Interviewer: How does a binder grip a surface where acidic and polar side chains crowd around a few exposed leucines? That is the problem at this site on a bacterial antitoxin SocA-like Panacea domain-containing protein.

The target is: MIDITTIIEALYYILRKLGKTDKIKLVKLIYLADKYHLIRYGRTITNDDYYAMEHGPVGTTVKDVLSLDSFNISKSGYKYASGLIEIIDDNSFRANPDARVSFDMLSESDKEALDFVVEKFGKMGPWKLRDYTHKYPEWYQYEDLFTNKLTKRERIDTKELLSTIKDDPLKMPSKQHIKESKKILSGNFD

The starting minibinder is: SEEEEKELEEAKKLLEEAKKLVEKLVSMEGVDPKLAKMVQNILKNKEKNYEKAKKYVEEGDLENMPIPRFVQKVLKKFIKFLKEQL

Here is the predicted structure of the unmutated complex.
Amino acid sequence: MIDITTIIEALYYILRKLGKTDKIKLVKLIYLADKYHLIRYGRTITNDDYYAMEHGPVGTTVKDVLSLDSFNISKSGYKYASGLIEIIDDNSFRANPDARVSFDMLSESDKEALDFVVEKFGKMGPWKLRDYTHKYPEWYQYEDLFTNKLTKRERIDTKELLSTIKDDPLKMPSKQHIKESKKILSGNFD
Amino acid sequence: SEEEEKELEEAKKLLEEAKKLVEKLVSMEGVDPKLAKMVQNILKNKEKNYEKAKKYVEEGDLENMPIPRFVQKVLKKFIKFLKEQL
Repeated sequence: MIDITTIIEALYYILRKLGKTDKIKLVKLIYLADKYHLIRYGRTITNDDYYAMEHGPVGTTVKDVLSLDSFNISKSGYKYASGLIEIIDDNSFRANPDARVSFDMLSESDKEALDFVVEKFGKMGPWKLRDYTHKYPEWYQYEDLFTNKLTKRERIDTKELLSTIKDDPLKMPSKQHIKESKKILSGNFD
Repeated sequence: SEEEEKELEEAKKLLEEAKKLVEKLVSMEGVDPKLAKMVQNILKNKEKNYEKAKKYVEEGDLENMPIPRFVQKVLKKFIKFLKEQL
């Protein structure tokens, strides 16, 4: 079940760490975090519905939240989102500096995934990050169909998000996983 | 896997169907040259993706891999378009 509160908190979490961030970049960071979490933990963070679109993979609920429009999201969702996330410069967003969030909807593994994509992709410009997401087969299989306007969107099933590429950063050990591996090698099991 | 091998074989059949439809389309009198070139380029790209999926299934080559299921999905969409043009 898609939980819009979780999505809003994940977006806010990224914005707190990156500051002003373009819409395209936010959408792709959440996509990569969902892939990271699915590959390692067997579930996405957001449970969003994904589509391959001209500018890369898109979670449709994440996109709707970033519209900050009560017609696209529920009235309560809009109130929560607009209290945490502010639009600046047409398509850029920032975290509301006055908001206080405990992140109750984000598990430790959710935060691990979000931290990872902020660290690995956070300094990339939005168009460079978009082009990066075009390397994944759930998108590039459709590239020539998009170029030739034979389709506008194609559904990506959740299991298809498990795809990886050569030297995929999403397969790299996280700092947390290295820490846990060290515990196992030393005989400490928590 | 056995499932992936079956998906690859189905993708091969779809690729052969797409080849026949492209050949028929480009052989039509009065065919728009832009359309003919477009479908030939798409077919070439799908042949590449099939070969990558084949490598994935047969050799475990995971680099930039389309899985056989993706190849099937895209080829079905392409075939539908080709039939609409004929």

Designer: It has to match charges and fit shapes at once. Every structure and binding verdict here comes from a computed prediction, with nothing measured. The binder has 86 residues, so any higher number belongs to the target.

Interviewer: The first trial is I42→L, in binder helix 2, where isoleucine rests against target D144 and L145. Is the interaction likely to be reinforced?

Designer: No, likely undermined, so the start remains the working design. Leucine touches only D144, and binder K46 loses a hydrogen bond to Q141. The two side chains are the same size, so isoleucine's branching near the backbone may seat the helix better.

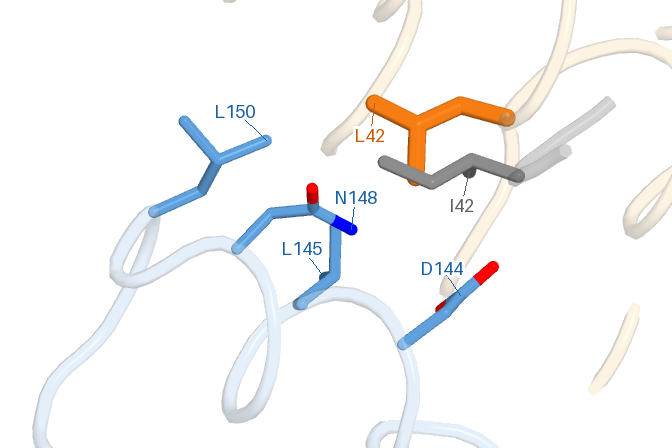
I42→L, with the old side chain gray, the new one orange, and target D144, L145, N148 and L150 blue. These views use one predicted model apiece and draw its polar contacts as dashes; the description keeps to bonds found in a majority of the models.

Interviewer: On that helix, M38 touches N148 and N45 hydrogen-bonds to D144. Does M38→A/N45→G enhance predicted binding?

Designer: No, predicted binding drops sharply, and no reliable bound arrangement emerges. Both contacting side chains are cut away, and glycine tends to loosen helices. Either mutation could be responsible.

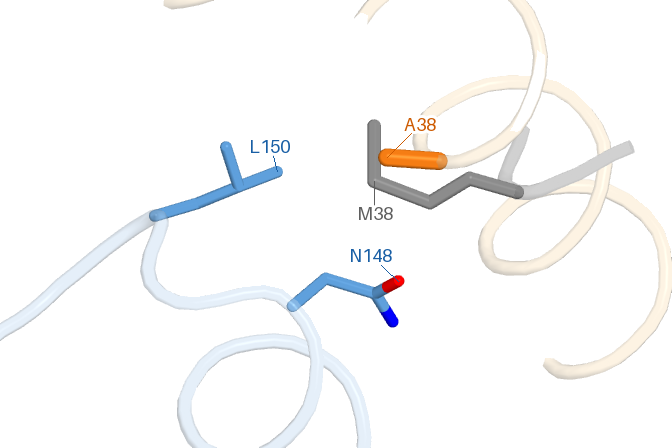
M38→A beside target N148 and L150.

Interviewer: P66, in the loop between helices 2 and 3, grazes P137, Y140 and Q141. True or false: P66→W would boost predicted affinity.

Designer: False; modelled affinity stays about level, and proline remains. Tryptophan lies against K159 and hydrogen-bonds to its backbone, but binder R69 loses its salt bridge to D157 and I42 slips off L145. Gains and losses may cancel.

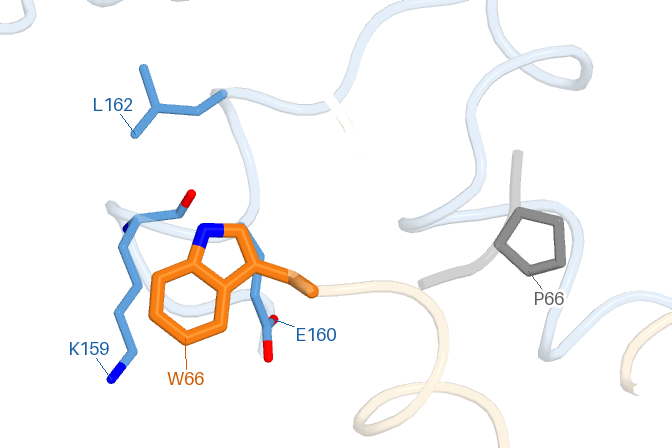
P66→W near target K159, E160 and L162, with the old binder laid onto the new pose.

Interviewer: K46, in helix 2, forms a salt bridge with D144 and a hydrogen bond to the Q141 backbone. Is K46→H likely to reinforce the interaction?

Designer: No, it likely undermines it severely, leaving no dependable placement on the target. Histidine is shorter and mostly uncharged, so it probably cannot serve both partners as lysine's long, positive side chain does.

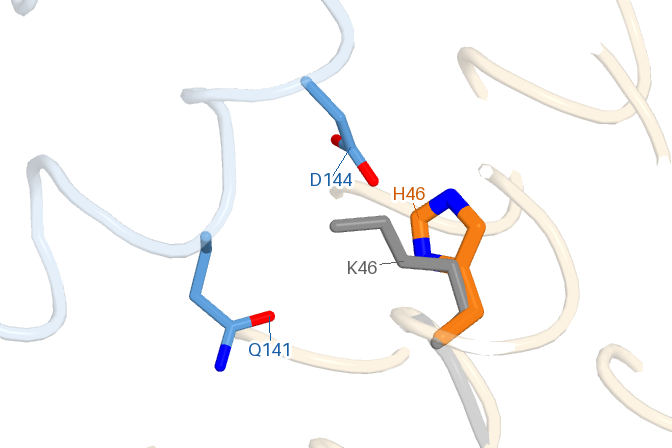
K46→H near target Q141 and D144, with the variant laid onto the earlier design's pose.

Interviewer: N49 in helix 2 touches Q141, P66 skims the target, and V74 in helix 3 nestles against Q141, Y142 and L145. Does N49→S/P66→L/V74→N enhance modelled binding?

Designer: No, it greatly reduces modelled binding, and the complex becomes uncertain. Polar asparagine may be costly against a tyrosine and a leucine, though this trial cannot separate the three mutations.

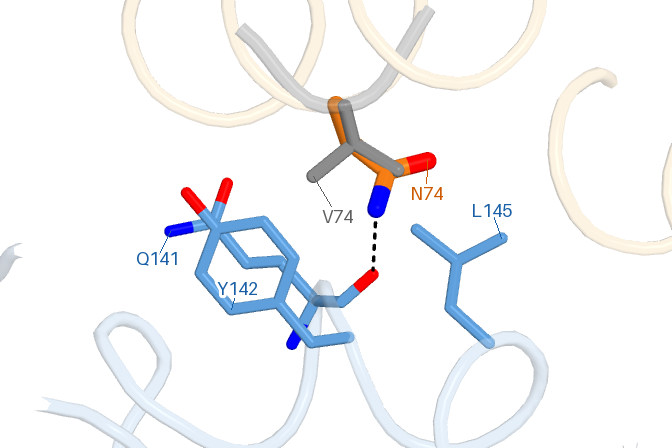
V74→N beside target Q141, Y142 and L145.

Interviewer: Loop residue N64 has no consistent partner on the target. True or false: N64→Q would raise predicted affinity.

Designer: False; it is predicted to stay about level. Glutamine finds no lasting partner either, so lengthening the amide side chain probably matters little. The working design is still the start.

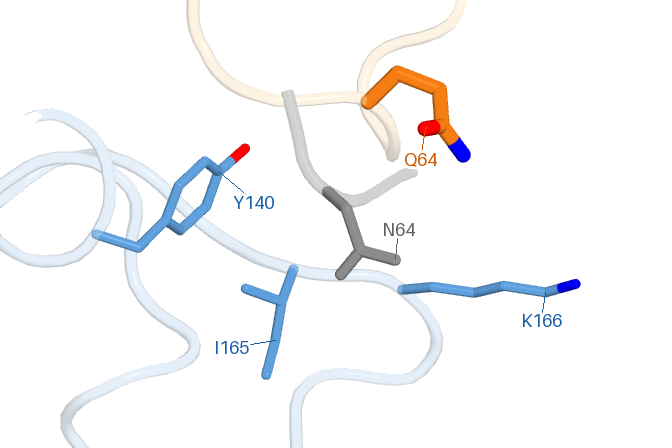
N64→Q with target Y140, I165 and K166.

Interviewer: In helix 3, F70 lies against P137, E138, Q141 and E160, while K77 touches L145 and pairs with E154. Is F70→A/K77→R likely to reinforce the interaction?

Designer: Yes, likely reinforced, and this becomes the working design. A70 only brushes the target, while R77 keeps lysine's partners and adds T151. Elsewhere, binder E4 gains a salt bridge to K159, E63 meets I165, and N64 bonds backbone to backbone with T164. Removing the bulky ring may let the loop settle closer, though the mutations arrive together.

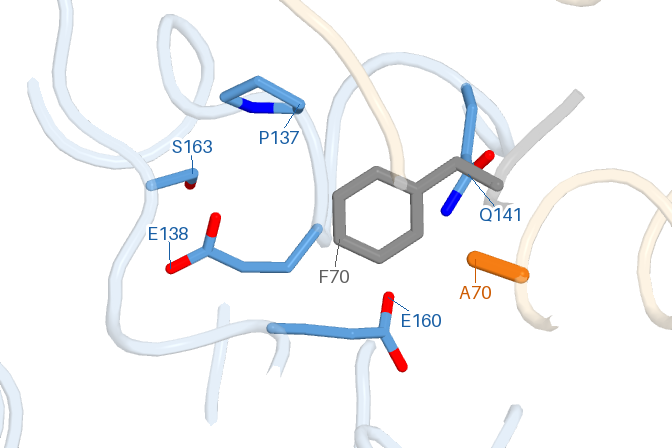
F70→A among target P137, E138, Q141, E160 and S163.

Interviewer: R77 now contacts L145, T151 and E154. Does the reversal, R77→K, enhance predicted binding?

Designer: No, predicted binding is essentially unaltered. Lysine keeps only the E154 salt bridge, suggesting that either positive residue serves. That points to F70→A as the source of the preceding gain. R77 stays.

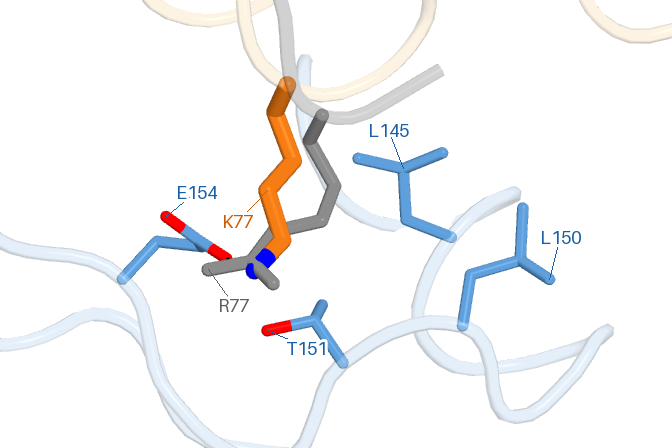
R77→K beside target L145, L150, T151 and E154.

Interviewer: Back in helix 2, I42 rests on D144 and L145, and Y56 grazes K159. True or false: I42→A/Y56→F would boost computed affinity.

Designer: False; computed affinity falls steeply, with no trustworthy bound structure. Since even leucine does worse at 42, I suspect alanine leaves a gap, but losing the tyrosine hydroxyl could contribute.

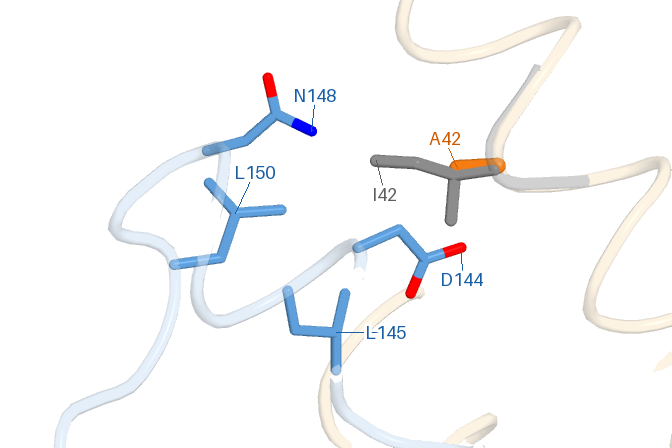
I42→A near target D144, L145, N148 and L150, with the variant laid onto the earlier design's pose.

Interviewer: Y56 skims K159, while in the loop M65 brushes P137 and S163 and I67 leans on K159 and E160. Is Y56→Q/M65→E/I67→R likely to strengthen the interaction?

Designer: No, it likely weakens it greatly, and the binder's position is unresolved. Three largely hydrophobic side chains become polar or charged, which might disturb the loop's own packing. There are no reliable contacts to confirm that.

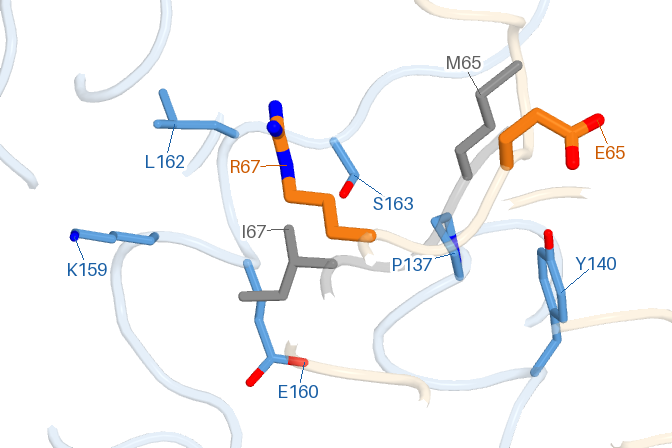
I67→R and M65→E with target P137, K159, E160 and S163.

Interviewer: M38 touches N148, I67 touches K159 and E160, and V71 in helix 3 just reaches Q141. Does M38→Q/I67→V/V71→L enhance modelled binding?

Designer: No, it reduces modelled binding. Q38 adds a hydrogen bond to N148, V67 loses K159, and L71 stays marginal. Lost loop packing may outweigh the new bond, which must compete with water, but no mutation is isolated.

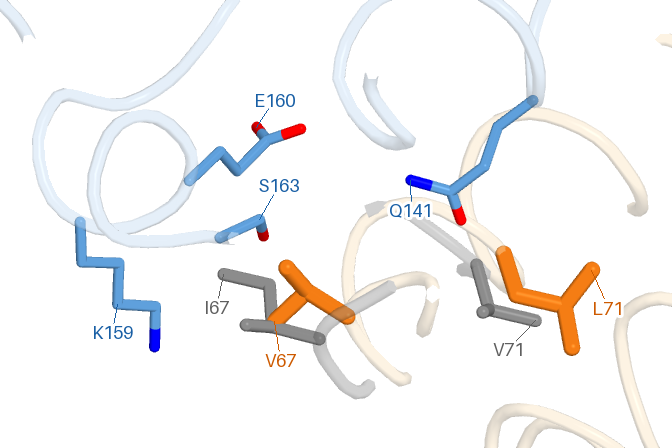
I67→V and V71→L with target Q141, K159, E160 and S163.

Interviewer: I42 sits on D144 and L145, while M65 and P66 make only glancing contacts around P137. True or false: I42→M/M65→Y/P66→F would raise predicted affinity.

Designer: False; predicted affinity goes down. M42 trades L145 for L150, Y65 grazes L162, and F66 meets E160, L162 and S163. Binder E4 loses its salt bridge, and K46 loses its bond to Q141, as it does with I42→L. The new packing may come at the cost of well-placed polar contacts.

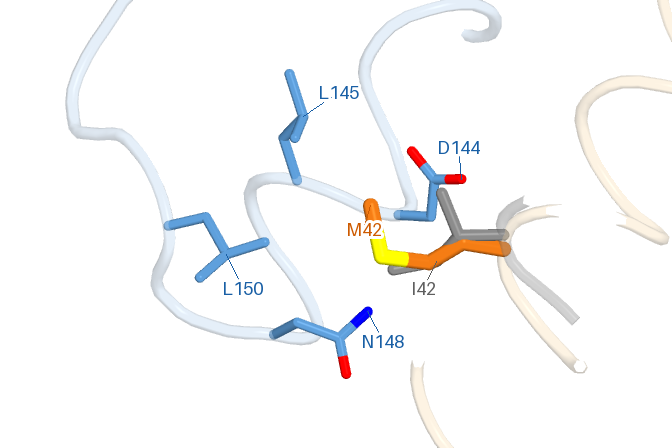
I42→M beside target D144, L145, N148 and L150.

Interviewer: Loop residue L62 lies against L162 and S163, and V71 hardly reaches Q141. Is L62→P/V71→L likely to reinforce the interaction?

Designer: No, it is likely left as is, and neither mutation is kept. P62 only brushes T164, and L71 remains peripheral. Binder V74 gains contact with L145 while E4 loses K159. The leucine side chain at 62 seems dispensable in this setting.

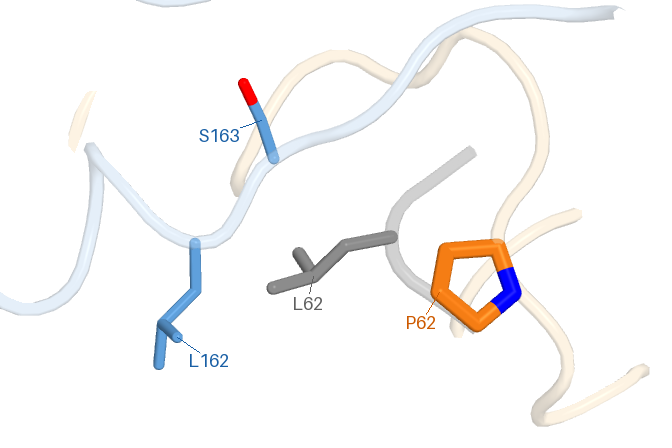
L62→P beside target L162 and S163.

Interviewer: F81, in helix 3, rests on L150. Does F81→V enhance predicted binding?

Designer: Yes, it enhances predicted binding and joins the working design. Valine still touches L150, while binder P66 now settles against Q141 and R77 against E154. A smaller hydrophobic group may let the helix sit closer.

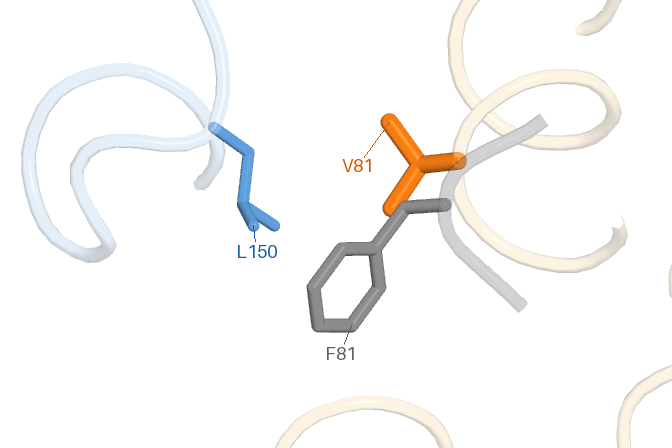
F81→V beside target L150.

Interviewer: Now L62 touches L162 and S163, N64 hydrogen-bonds to Y140, and both make backbone bonds with T164. A70 rests on E160. True or false: L62→A/N64→R/A70→R would boost modelled affinity.

Designer: False; modelled affinity goes down. R70 makes broad contact, including a salt bridge to E160 and a hydrogen bond to S163. But A62 and R64 largely let go, and binder K52 and M65 lose their bonds to Y140 and S163, respectively. Bulk at 70 may displace the loop, as phenylalanine seems to, although the loop mutations could do so themselves.

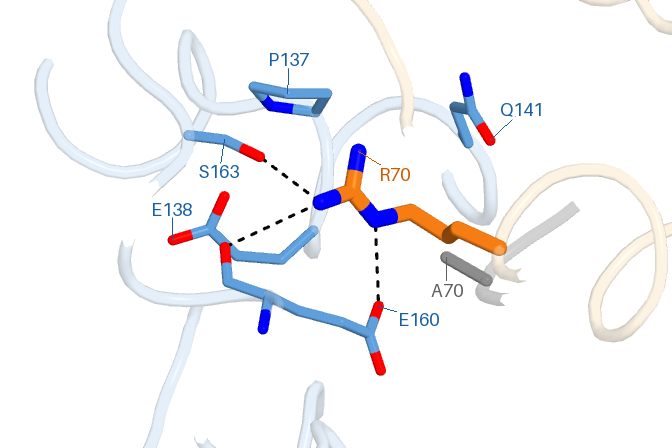
A70→R among target P137, E138, Q141, E160 and S163.

Interviewer: P66 touches Q141, and I67 touches K159 and E160. K73, in helix 3, bonds to the R155 backbone and pairs with D157 and E160. Is P66→I/I67→N/K73→R likely to reinforce the interaction?

Designer: Yes, likely reinforced, and all three carry forward. I66 adds contact with P137, N67 adds a hydrogen bond to D157, and R73 keeps lysine's bonds while also lying against R155. Binder N49 gains a bond to the Q141 backbone, though some packing is lost, including I42 on L145. Each new side chain extends existing contacts, which may explain their shared gain.

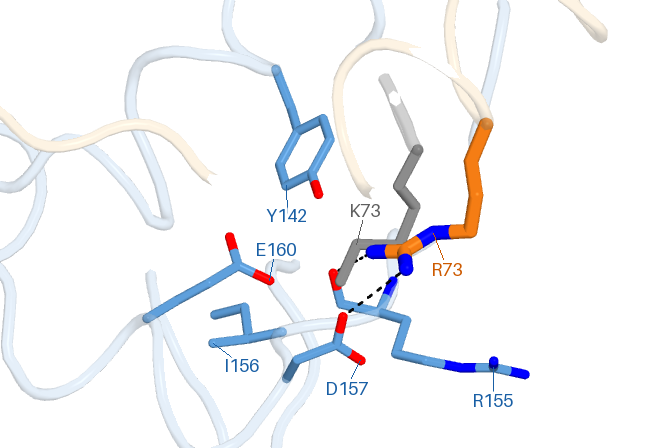
K73→R with target Y142, R155, D157 and E160.

Interviewer: N49 bonds to Q141, loop residue E63 touches I165 and K166, and N67 bonds to D157. Does N49→Y/E63→T/N67→D enhance computed binding?

Designer: No, computed binding is about unaltered, so the working design stands. Y49 touches Y140 and Q141 without the hydrogen bond, and T63 keeps only I165. D67 gains a salt bridge to K159 but sits near negative D157, so attraction and repulsion may offset each other.

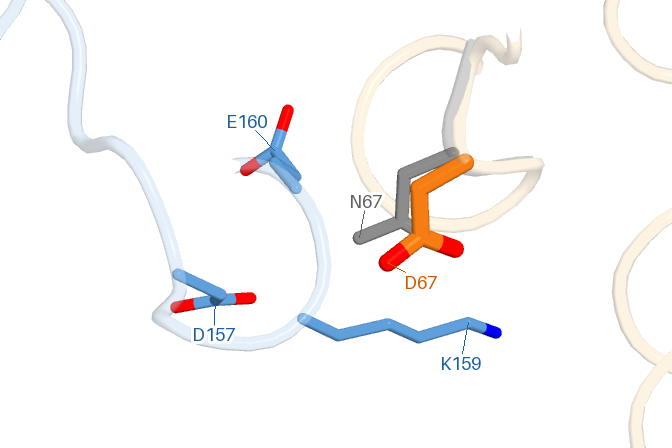
N67→D beside target D157, K159 and E160.

Interviewer: Which design comes out best overall?

Designer: The one carrying P66→I/I67→N/F70→A/K73→R/K77→R/F81→V. It is predicted to bind far better than the start, with a confidently modelled interface.

Its sequence is: SEEEEKELEEAKKLLEEAKKLVEKLVSMEGVDPKLAKMVQNILKNKEKNYEKAKKYVEEGDLENMINPRAVQRVLKRFIKVLKEQL

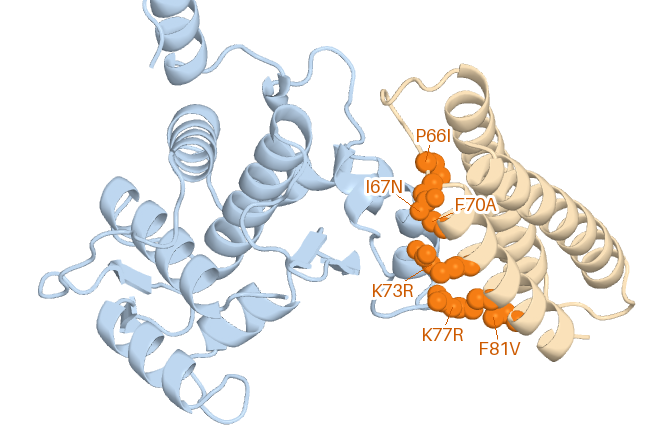
The final complex, with the target pale blue, the binder pale orange and side chains that differ from the start as orange spheres.

Interviewer: What does this target want from a binder?

Designer: The predictions favor long, positive side chains facing its acids: lysine at binder position 46 for D144, arginine at 73 for D157 and E160, and either at 77 for E154. They favor branched hydrophobic residues nearby, with I42 against D144, I66 against P137, and V74 against Y142 and L145. Asparagines at 45, 49 and 67 supply hydrogen bonds, while the loop backbone from 62 to 65 lies along target S163 and T164. Among these, K46 and I42 have the most direct support, since most others change only in combination.

The predictions also favor small side chains at 70 and 81, where alanine and valine do better than phenylalanine. They disfavor histidine at 46, reshaping I42 and bulk at 70. More tentatively, they disfavor a polar residue at 74, stripping 38 and 45 together, and loading the loop with charges. An extra contact seems to help only when the rest of the interface can stay seated.